A binder for this site on the Septum formation initiator family protein faced a chemically mixed surface. Nonpolar side chains lay beside charged ones, and loops exposed backbone groups that would need new hydrogen-bond partners once shielded from water. All structures and outcomes described here were computed from predicted complexes and judged at the interface, not measured.

Target sequence: MNITKATEADLEELERQLGRIPRGVVGIAARCVCSKPLVVATAPVLENGEPFPTVFYLSHPAIVKAASRLEADKQMETYQDMLADLDFAARYKKAYETYLRQREQVALQAGVEVPEAIAKVAAGGLPTRVKCLHALIGHSLASGPGVNPVGDLALEQIAQSGEWDAKKCYCNA

Starting design, a 73-residue minibinder: REEEKREIERRLMKEFAEEQGIDLDIDEYPEMTVEEFAYYINSPDSPYYNQSSNPAIDHLFWKLDQALEELDQ

A model of the two together, with the target as the first chain:
């Protein structure tokens, strides 16, 4: 996991991608081949003190739309069914453990503590459910392949459909 | 019990819609669950699709889990 500081240009691009400047930015956790953001690392607590368990916030419009399509098409049910396989479930549990360690690293970089309310809560339904592909894809993009098996499969499907893949730039206006 | 759960879900959906600027009247969908709401607003063809709010649905699910745990003690 490599989180780089958000430059002024990165924040401007995030505003274009999301329609507002995101709150709680610690840095950029994944970048397009053109260097524009794909995933924001976000602090585990909002300014008002509310816990925020999503560490890797997906920002790129093409990937967000592709993830939303998979969710609307009920693809999460298929990924959920795969957790009946013990080897797949074990890899997903390792993804959960990695996620918690990564949150601590992001919190340290932000100079904050992880709220007790989310100390054992990951994101996206980890370690036993598939509830939000945006969160799981963000985890895979931030961590690289082989860490989150569901995020990896979703990205593979998104690439096969032509909606986004890591070898190309989809950031055209 | 079930009535309290549905009241919690409606409250959380209303708060989320307000926070994210989603112009959907939750009271017109009295049987809609948080899960159904998430699917409804995620469709790229939905008039309520919002690329900045869809990744925030993870936080909405966490809030629901917290509220249901408090209800069940």
């Amino acid at each position: 996991m490599n989180i780089t500081k958000a430059t002024e240009a990165d924040l401007e691009e995030l505003e274009r991608q999301l329609g507002r400047i995101p709150r709680g930015v610690v840095g950029i956790a994944a970048r397009c081949v053109c260097s524009k953001p794909l995933v924001v690392a976000t602090a585990p607590v909002l300014e008002n003190g509310e816990p925020f368990p999503t560490v890797f916030y997906l920002s790129h419009p093409a990937i967000v739309k592709a993830a939303s399509r998979l969710e609307a098409d009920k693809q999460m049910e298929t990924y959920q069914d795969m957790l009946a396989d013990l080897d797949f479930a074990a890899r997903y549990k390792k993804a959960y453990e990695t996620y918690l360690r990564q949150r601590e690293q992001v919190a340290l970089q932000a100079g904050v503590e992880v709220p007790e309310a989310i100390a054992k809560v990951a994101a996206g339904g980890l370690p036993t459910r598939v509830k939000c592909l945006h969160a799981l894809i963000g985890h895979s993009l931030a961590s690289g392949p082989g860490v989150n098996p569901v995020g990896d499969l979703a990205l593979e499907q998104i690439a096969q459909s032509g909606e986004w893949d890591a070898k190309k730039c989809y950031c055209n206006a | 019990r079930e009535e309290e759960k549905r009241e919690i879900e409606r409250r959380l959906m209303k708060e989320f819609a307000e926070e994210q600027g989603i112009d959907l009247d939750i009271d017109e969908y009295p049987e809609m669950t948080v899960e159904e709401f998430a699917y409804y607003i995620n469709s790229p063809d939905s008039p309520y699709y919002n690329q900045s709010s869809n990744p925030a649905i993870d936080h909405l699910f966490w809030k629901l889990d917290q509220a249901l745990e408090e209800l069940d003690q």

Each round altered the working design, the best found up to then, and was compared with it.

## Round 1: D58N

The binder's Asp58, in helix 3, hydrogen-bonded to target Thr54 and the Gly124 backbone and lay against Ala123, Cys132 and Ala135. Changing it to asparagine produced a large predicted loss, with no reliable binding arrangement. The amide kept the size but removed the charge and turned an acceptor into a donor, which may have disrupted those bonds.

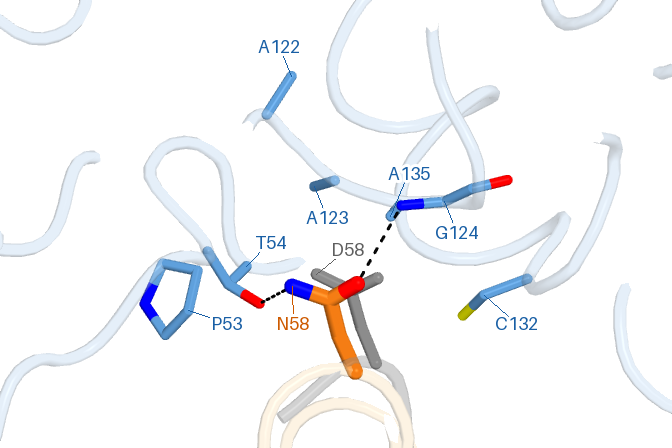
D58N near target Thr54, Gly124 and Cys132, with the old side chain gray, the new one orange and target residues blue. Only one of the repeated predictions is pictured each time, with dashes for its possible hydrogen bonds; only those that persist from model to model count as bonds in the text.

## Round 2: D58E

Glutamate kept the charge of binder Asp58 but lengthened its reach toward target Thr54 and Gly124. The variant scored far below the working design and could not be placed with confidence. Charge alone was apparently insufficient in this version of the interface.

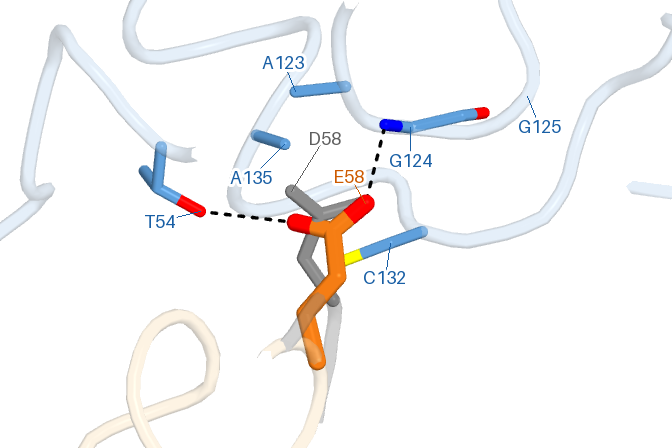
D58E with target Thr54, Ala123, Gly124 and Cys132.

## Round 3: S43N/Y49T/S52Y/K63S

Binder Ser43 grazed target Ala72, Tyr49 contacted target Lys65 and its backbone, Ser52 hydrogen-bonded to target Leu18 and Tyr57, and Lys63 formed a salt bridge with target Glu50. Replacing all four was computed to be highly unfavorable. No dependable complex emerged, and no single change could be blamed.

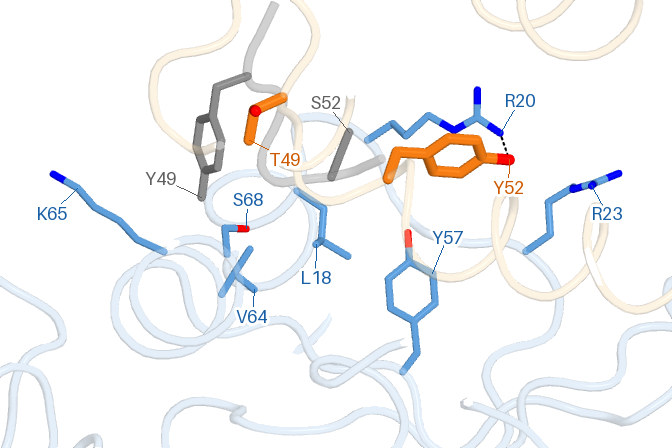
S52Y and Y49T beside target Leu18, Tyr57 and Lys65.

## Round 4: D58M

Flexible, nonpolar methionine replaced binder Asp58, the hydrogen-bond partner of target Thr54 and Gly124. It came out behind in the prediction. Met58 touched target Ala123, Gly124 and Cys132 but made neither hydrogen bond, a plausible cost. Binder Glu35 gained a salt bridge to target Lys131, while binder Gln51 lost its contacts. Why methionine suffered less than asparagine or glutamate was unclear.

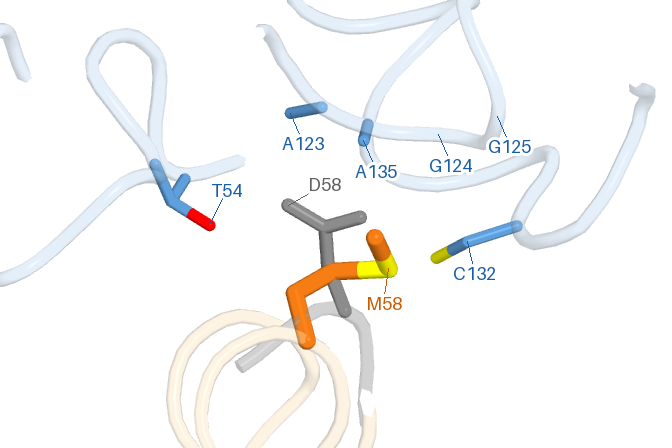
D58M with target Thr54, Ala123, Gly124 and Cys132.

## Round 5: P44Y

Binder Pro44, in the loop between helices 2 and 3, rested against target Lys65, Ser68 and Arg69. Tyrosine there brought a large predicted loss and left the binder's placement uncertain. Proline's compact ring may have both fitted the target helix and stiffened the loop.

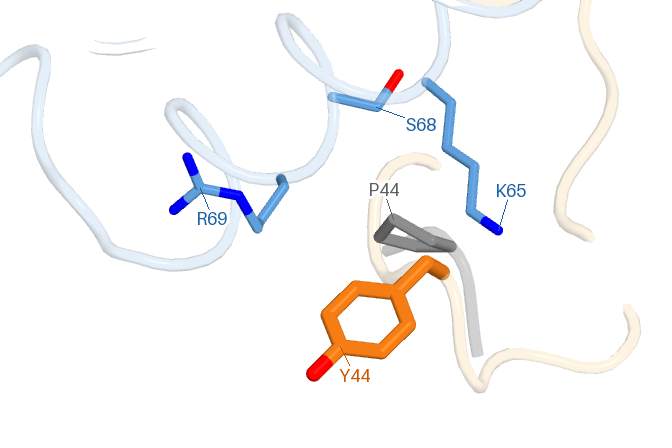
P44Y facing target Lys65, Ser68 and Arg69.

## Round 6: Y49Q

In the same loop, binder Tyr49 lay along target Lys65 and hydrogen-bonded to its backbone. The glutamine variant scored far below the working design, without a trustworthy docking. Glutamine can hydrogen-bond, so the missing feature may have been the ring's flat surface or reach.

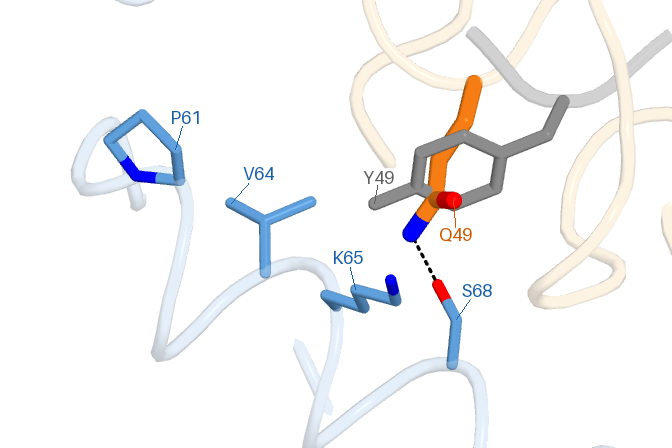
Y49Q near target Val64, Lys65 and Ser68.

## Round 7: Q51N

Binder Gln51 hydrogen-bonded to the backbone of target Gln17 and touched Pro61. Shortening it to asparagine left the predicted outcome essentially level. Asn51 kept both contacts and added target Val64 and the Ser59 backbone, suggesting that either amide suited this spot. The change was not adopted.

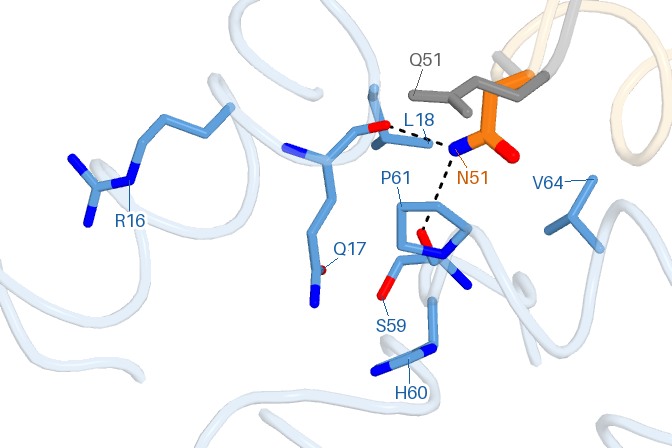
Q51N among target Gln17, Ser59, Pro61 and Val64.

## Round 8: D58E/F61V/K63F/D65A

Along binder helix 3, Asp58 bonded to target Thr54 and Gly124, Phe61 leaned on target Lys131, and Lys63 and Asp65 formed salt bridges with target Glu50 and Lys131, respectively. The combination came out far behind in the prediction, with no well-defined complex. D58E alone had done likewise, so the cost of removing the ring and salt bridges remained unknown.

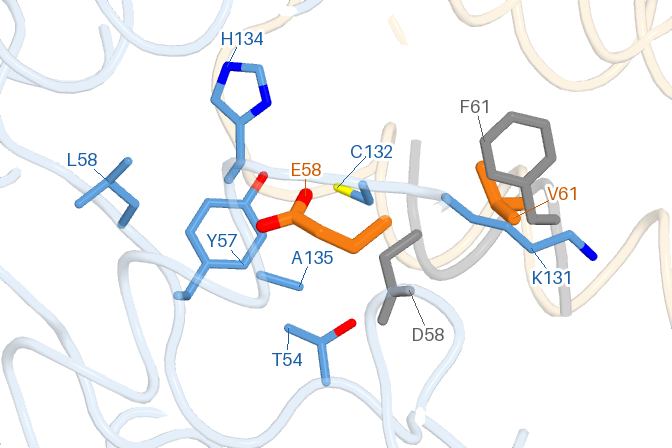
D58E and F61V, superimposed on the earlier design's pose, near target Thr54, Lys131 and Cys132.

## Round 9: A56V/D58L/H59F/F61H

Binder Ala56 brushed target Tyr57, and His59 hydrogen-bonded to target Glu50 and the Pro51 backbone. Both were replaced, along with binder Asp58, beside target Gly124, and Phe61, beside target Lys131. A large predicted loss followed, and the binding mode was unresolved. Leucine and phenylalanine side chains cannot hydrogen-bond, a possible cause that this round did not isolate.

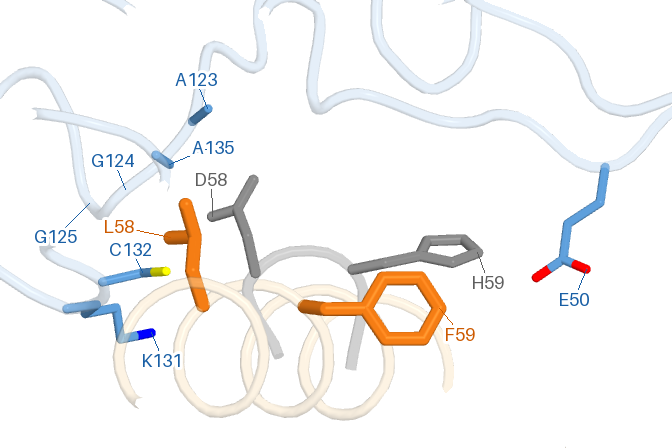
D58L and H59F, overlaid on the earlier design's pose, near target Glu50, Gly124 and Cys132.

## Round 10: N54H

Binder Asn54, in helix 3, hydrogen-bonded to target Ser68 and touched His134. Histidine gave a predicted gain and entered the working design. Its ring contacted target Tyr57, Leu58, Val64 and His134, and it hydrogen-bonded to the Leu58 backbone. Covering more nonpolar surface while keeping a polar bond probably outweighed the lost links, including that between binder His59 and target Glu50.

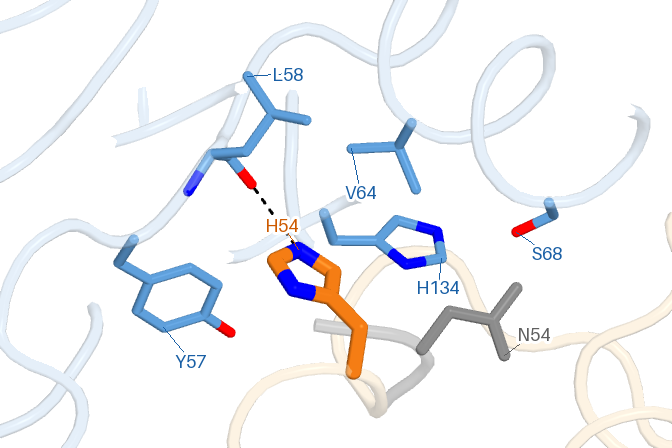
N54H surrounded by target Tyr57, Leu58, Val64, Ser68 and His134.

## Round 11: Y39H/Q51L/H54L/P55R

Binder Tyr39 contacted target Met76 and the Lys131 backbone, Gln51 the target Gln17 backbone and Pro61, His54 the patch around target Leu58, and Pro55 target Phe52 and Tyr57. Together the changes were computed to be strongly unfavorable, yielding no credible placement. Leucine forfeited histidine's hydrogen bond and arginine brought charge to an aromatic patch, but neither was tested alone.

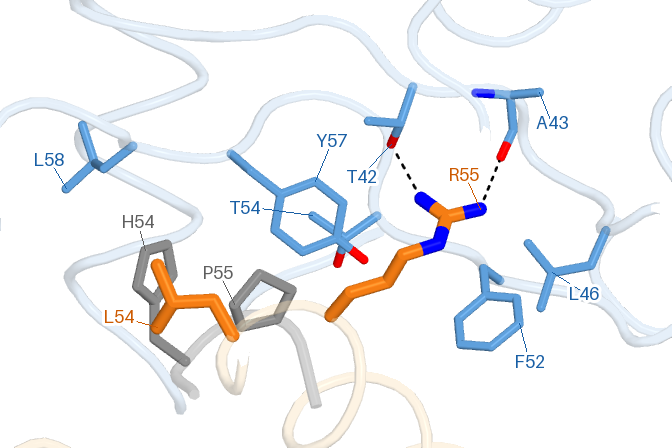
P55R and H54L near target Phe52, Tyr57 and Leu58.

## Round 12: E36D

Binder Glu36, in helix 2, had no persistent contact with the target. With aspartate, the variant scored below the working design. Asp36 had none either, so the contacts offered no explanation, although aspartate's weaker helix preference may have mattered.

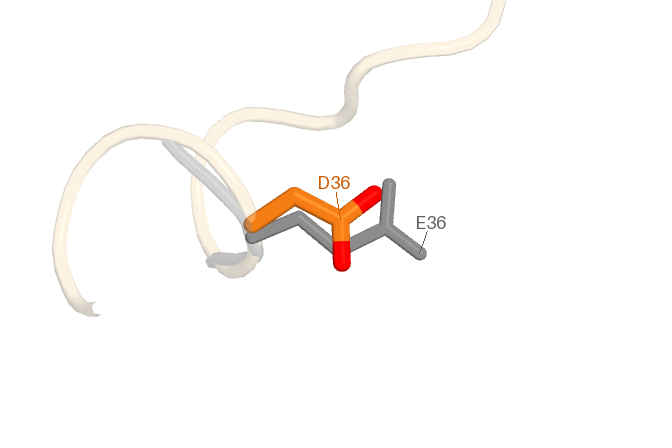
E36D, with no target residue close enough to be drawn.

## Round 13: N42D

Binder Asn42, in helix 2, hydrogen-bonded to target Ser68 and Glu71. Aspartate caused a large predicted loss, and the complex could not be modelled reliably. Swapping a donor for a negative charge beside target Glu71 likely turned attraction into repulsion.

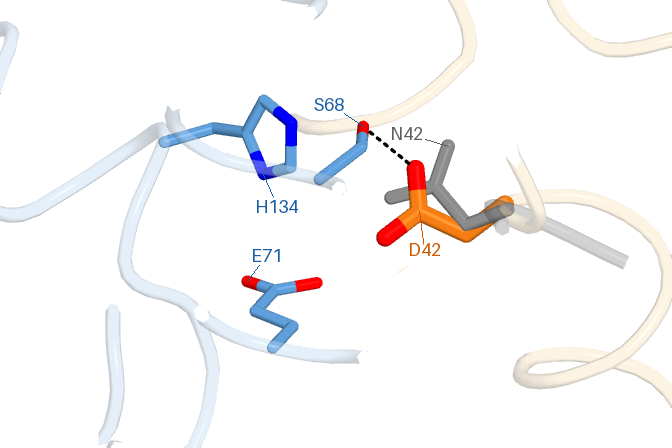
N42D next to target Ser68, Glu71 and His134.

## Round 14: H59Q

Binder His59 touched target Glu50 and Phe52 and hydrogen-bonded to the Pro51 backbone. Glutamine came out far ahead in the prediction and was carried forward. Gln59 lay against target Phe52 and Pro53. Binder Pro55 gained contact with target Thr54, while binder Asp58 lost its bond to that residue and regained target Ala123. The flexible side chain may have let helix 3 settle better, though these exchanges did not explain so large a gain.

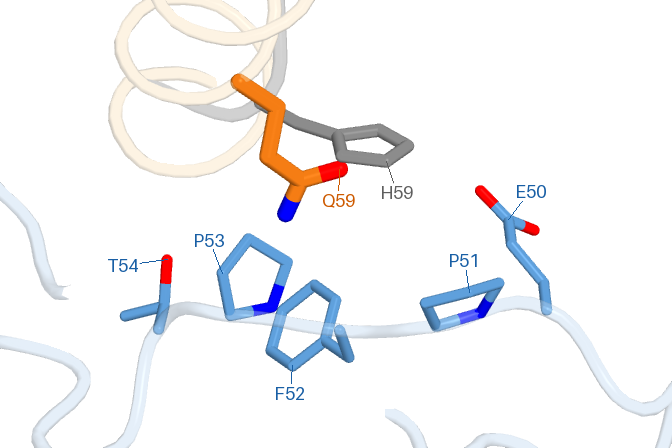
H59Q beside target Glu50, Pro51, Phe52 and Pro53.

## Round 15: Y39R/Q51K/S52A/D58E

Binder Tyr39 contacted target Glu71, Met76 and Lys131, Gln51 the target Gln17 backbone, Ser52 target Leu18, Arg20 and Tyr57, and Asp58 target Ala123, Gly124 and Cys132. The combination scored above the working design and replaced it.

Arg39 formed a salt bridge with target Glu77, Lys51 and Ala52 only skimmed target Arg20, and Glu58 kept target Ala123 and the Gly124 hydrogen bond. The salt bridge may have helped, but no change could be credited separately. D58E, costly in the starting design, was tolerated here, perhaps because neighboring changes had shifted helix 3.

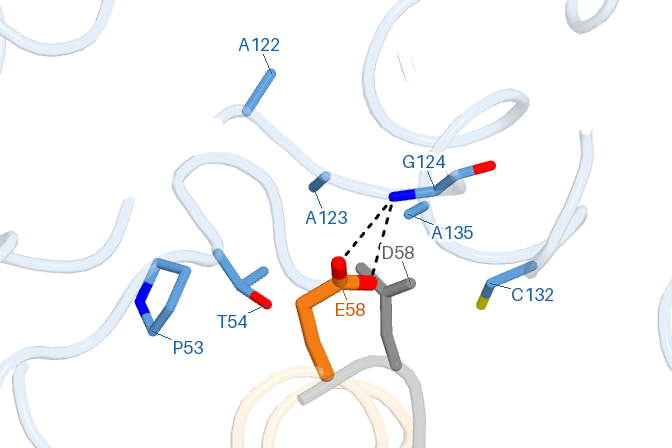
D58E near target Thr54, Ala123, Gly124 and Cys132.

## The design and its interface

The best design overall carried Y39R/Q51K/S52A/N54H/D58E/H59Q and scored far above the start, with a confidently predicted interface.

Final sequence: REEEKREIERRLMKEFAEEQGIDLDIDEYPEMTVEEFARYINSPDSPYYNKASHPAIEQLFWKLDQALEELDQ

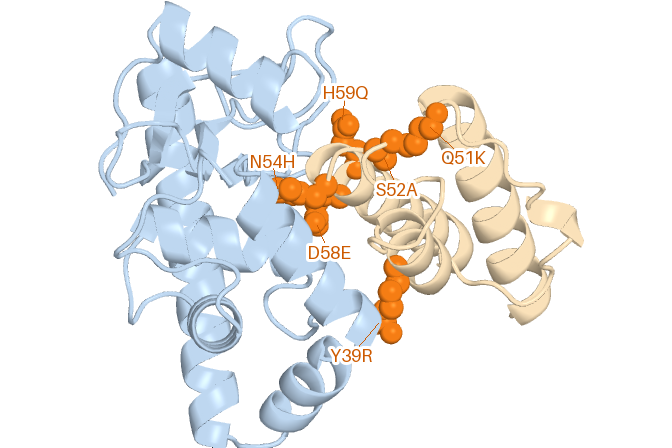
The final complex, with the target pale blue, the binder pale orange and side chains that differ from the start as orange spheres.

The predictions favored an interface centered on binder helix 3. They preferred a hydrogen-bonding ring, histidine, at position 54 against target Tyr57, Leu58 and His134, and a flexible amide at 59 beside the target's Glu50–Phe52 loop. Position 58 suited an acid reaching the target Gly124 backbone, with the workable length depending on context.

Binder Pro55 covered target Phe52 and Tyr57, Phe61 met target Lys131, and Trp62 covered target Pro51, Pro53, Ile118 and Val121, although none was tested alone. Modelled salt bridges joined binder Glu35 to target Arg129 and Lys131, and binder Arg39 to target Glu77.

The predictions also favored keeping binder Glu36, Asn42, Pro44 and Tyr49, whereas position 51 was more permissive. They argued against negative charge at 42, a bulky aromatic at 44, and an uncharged side chain at 58.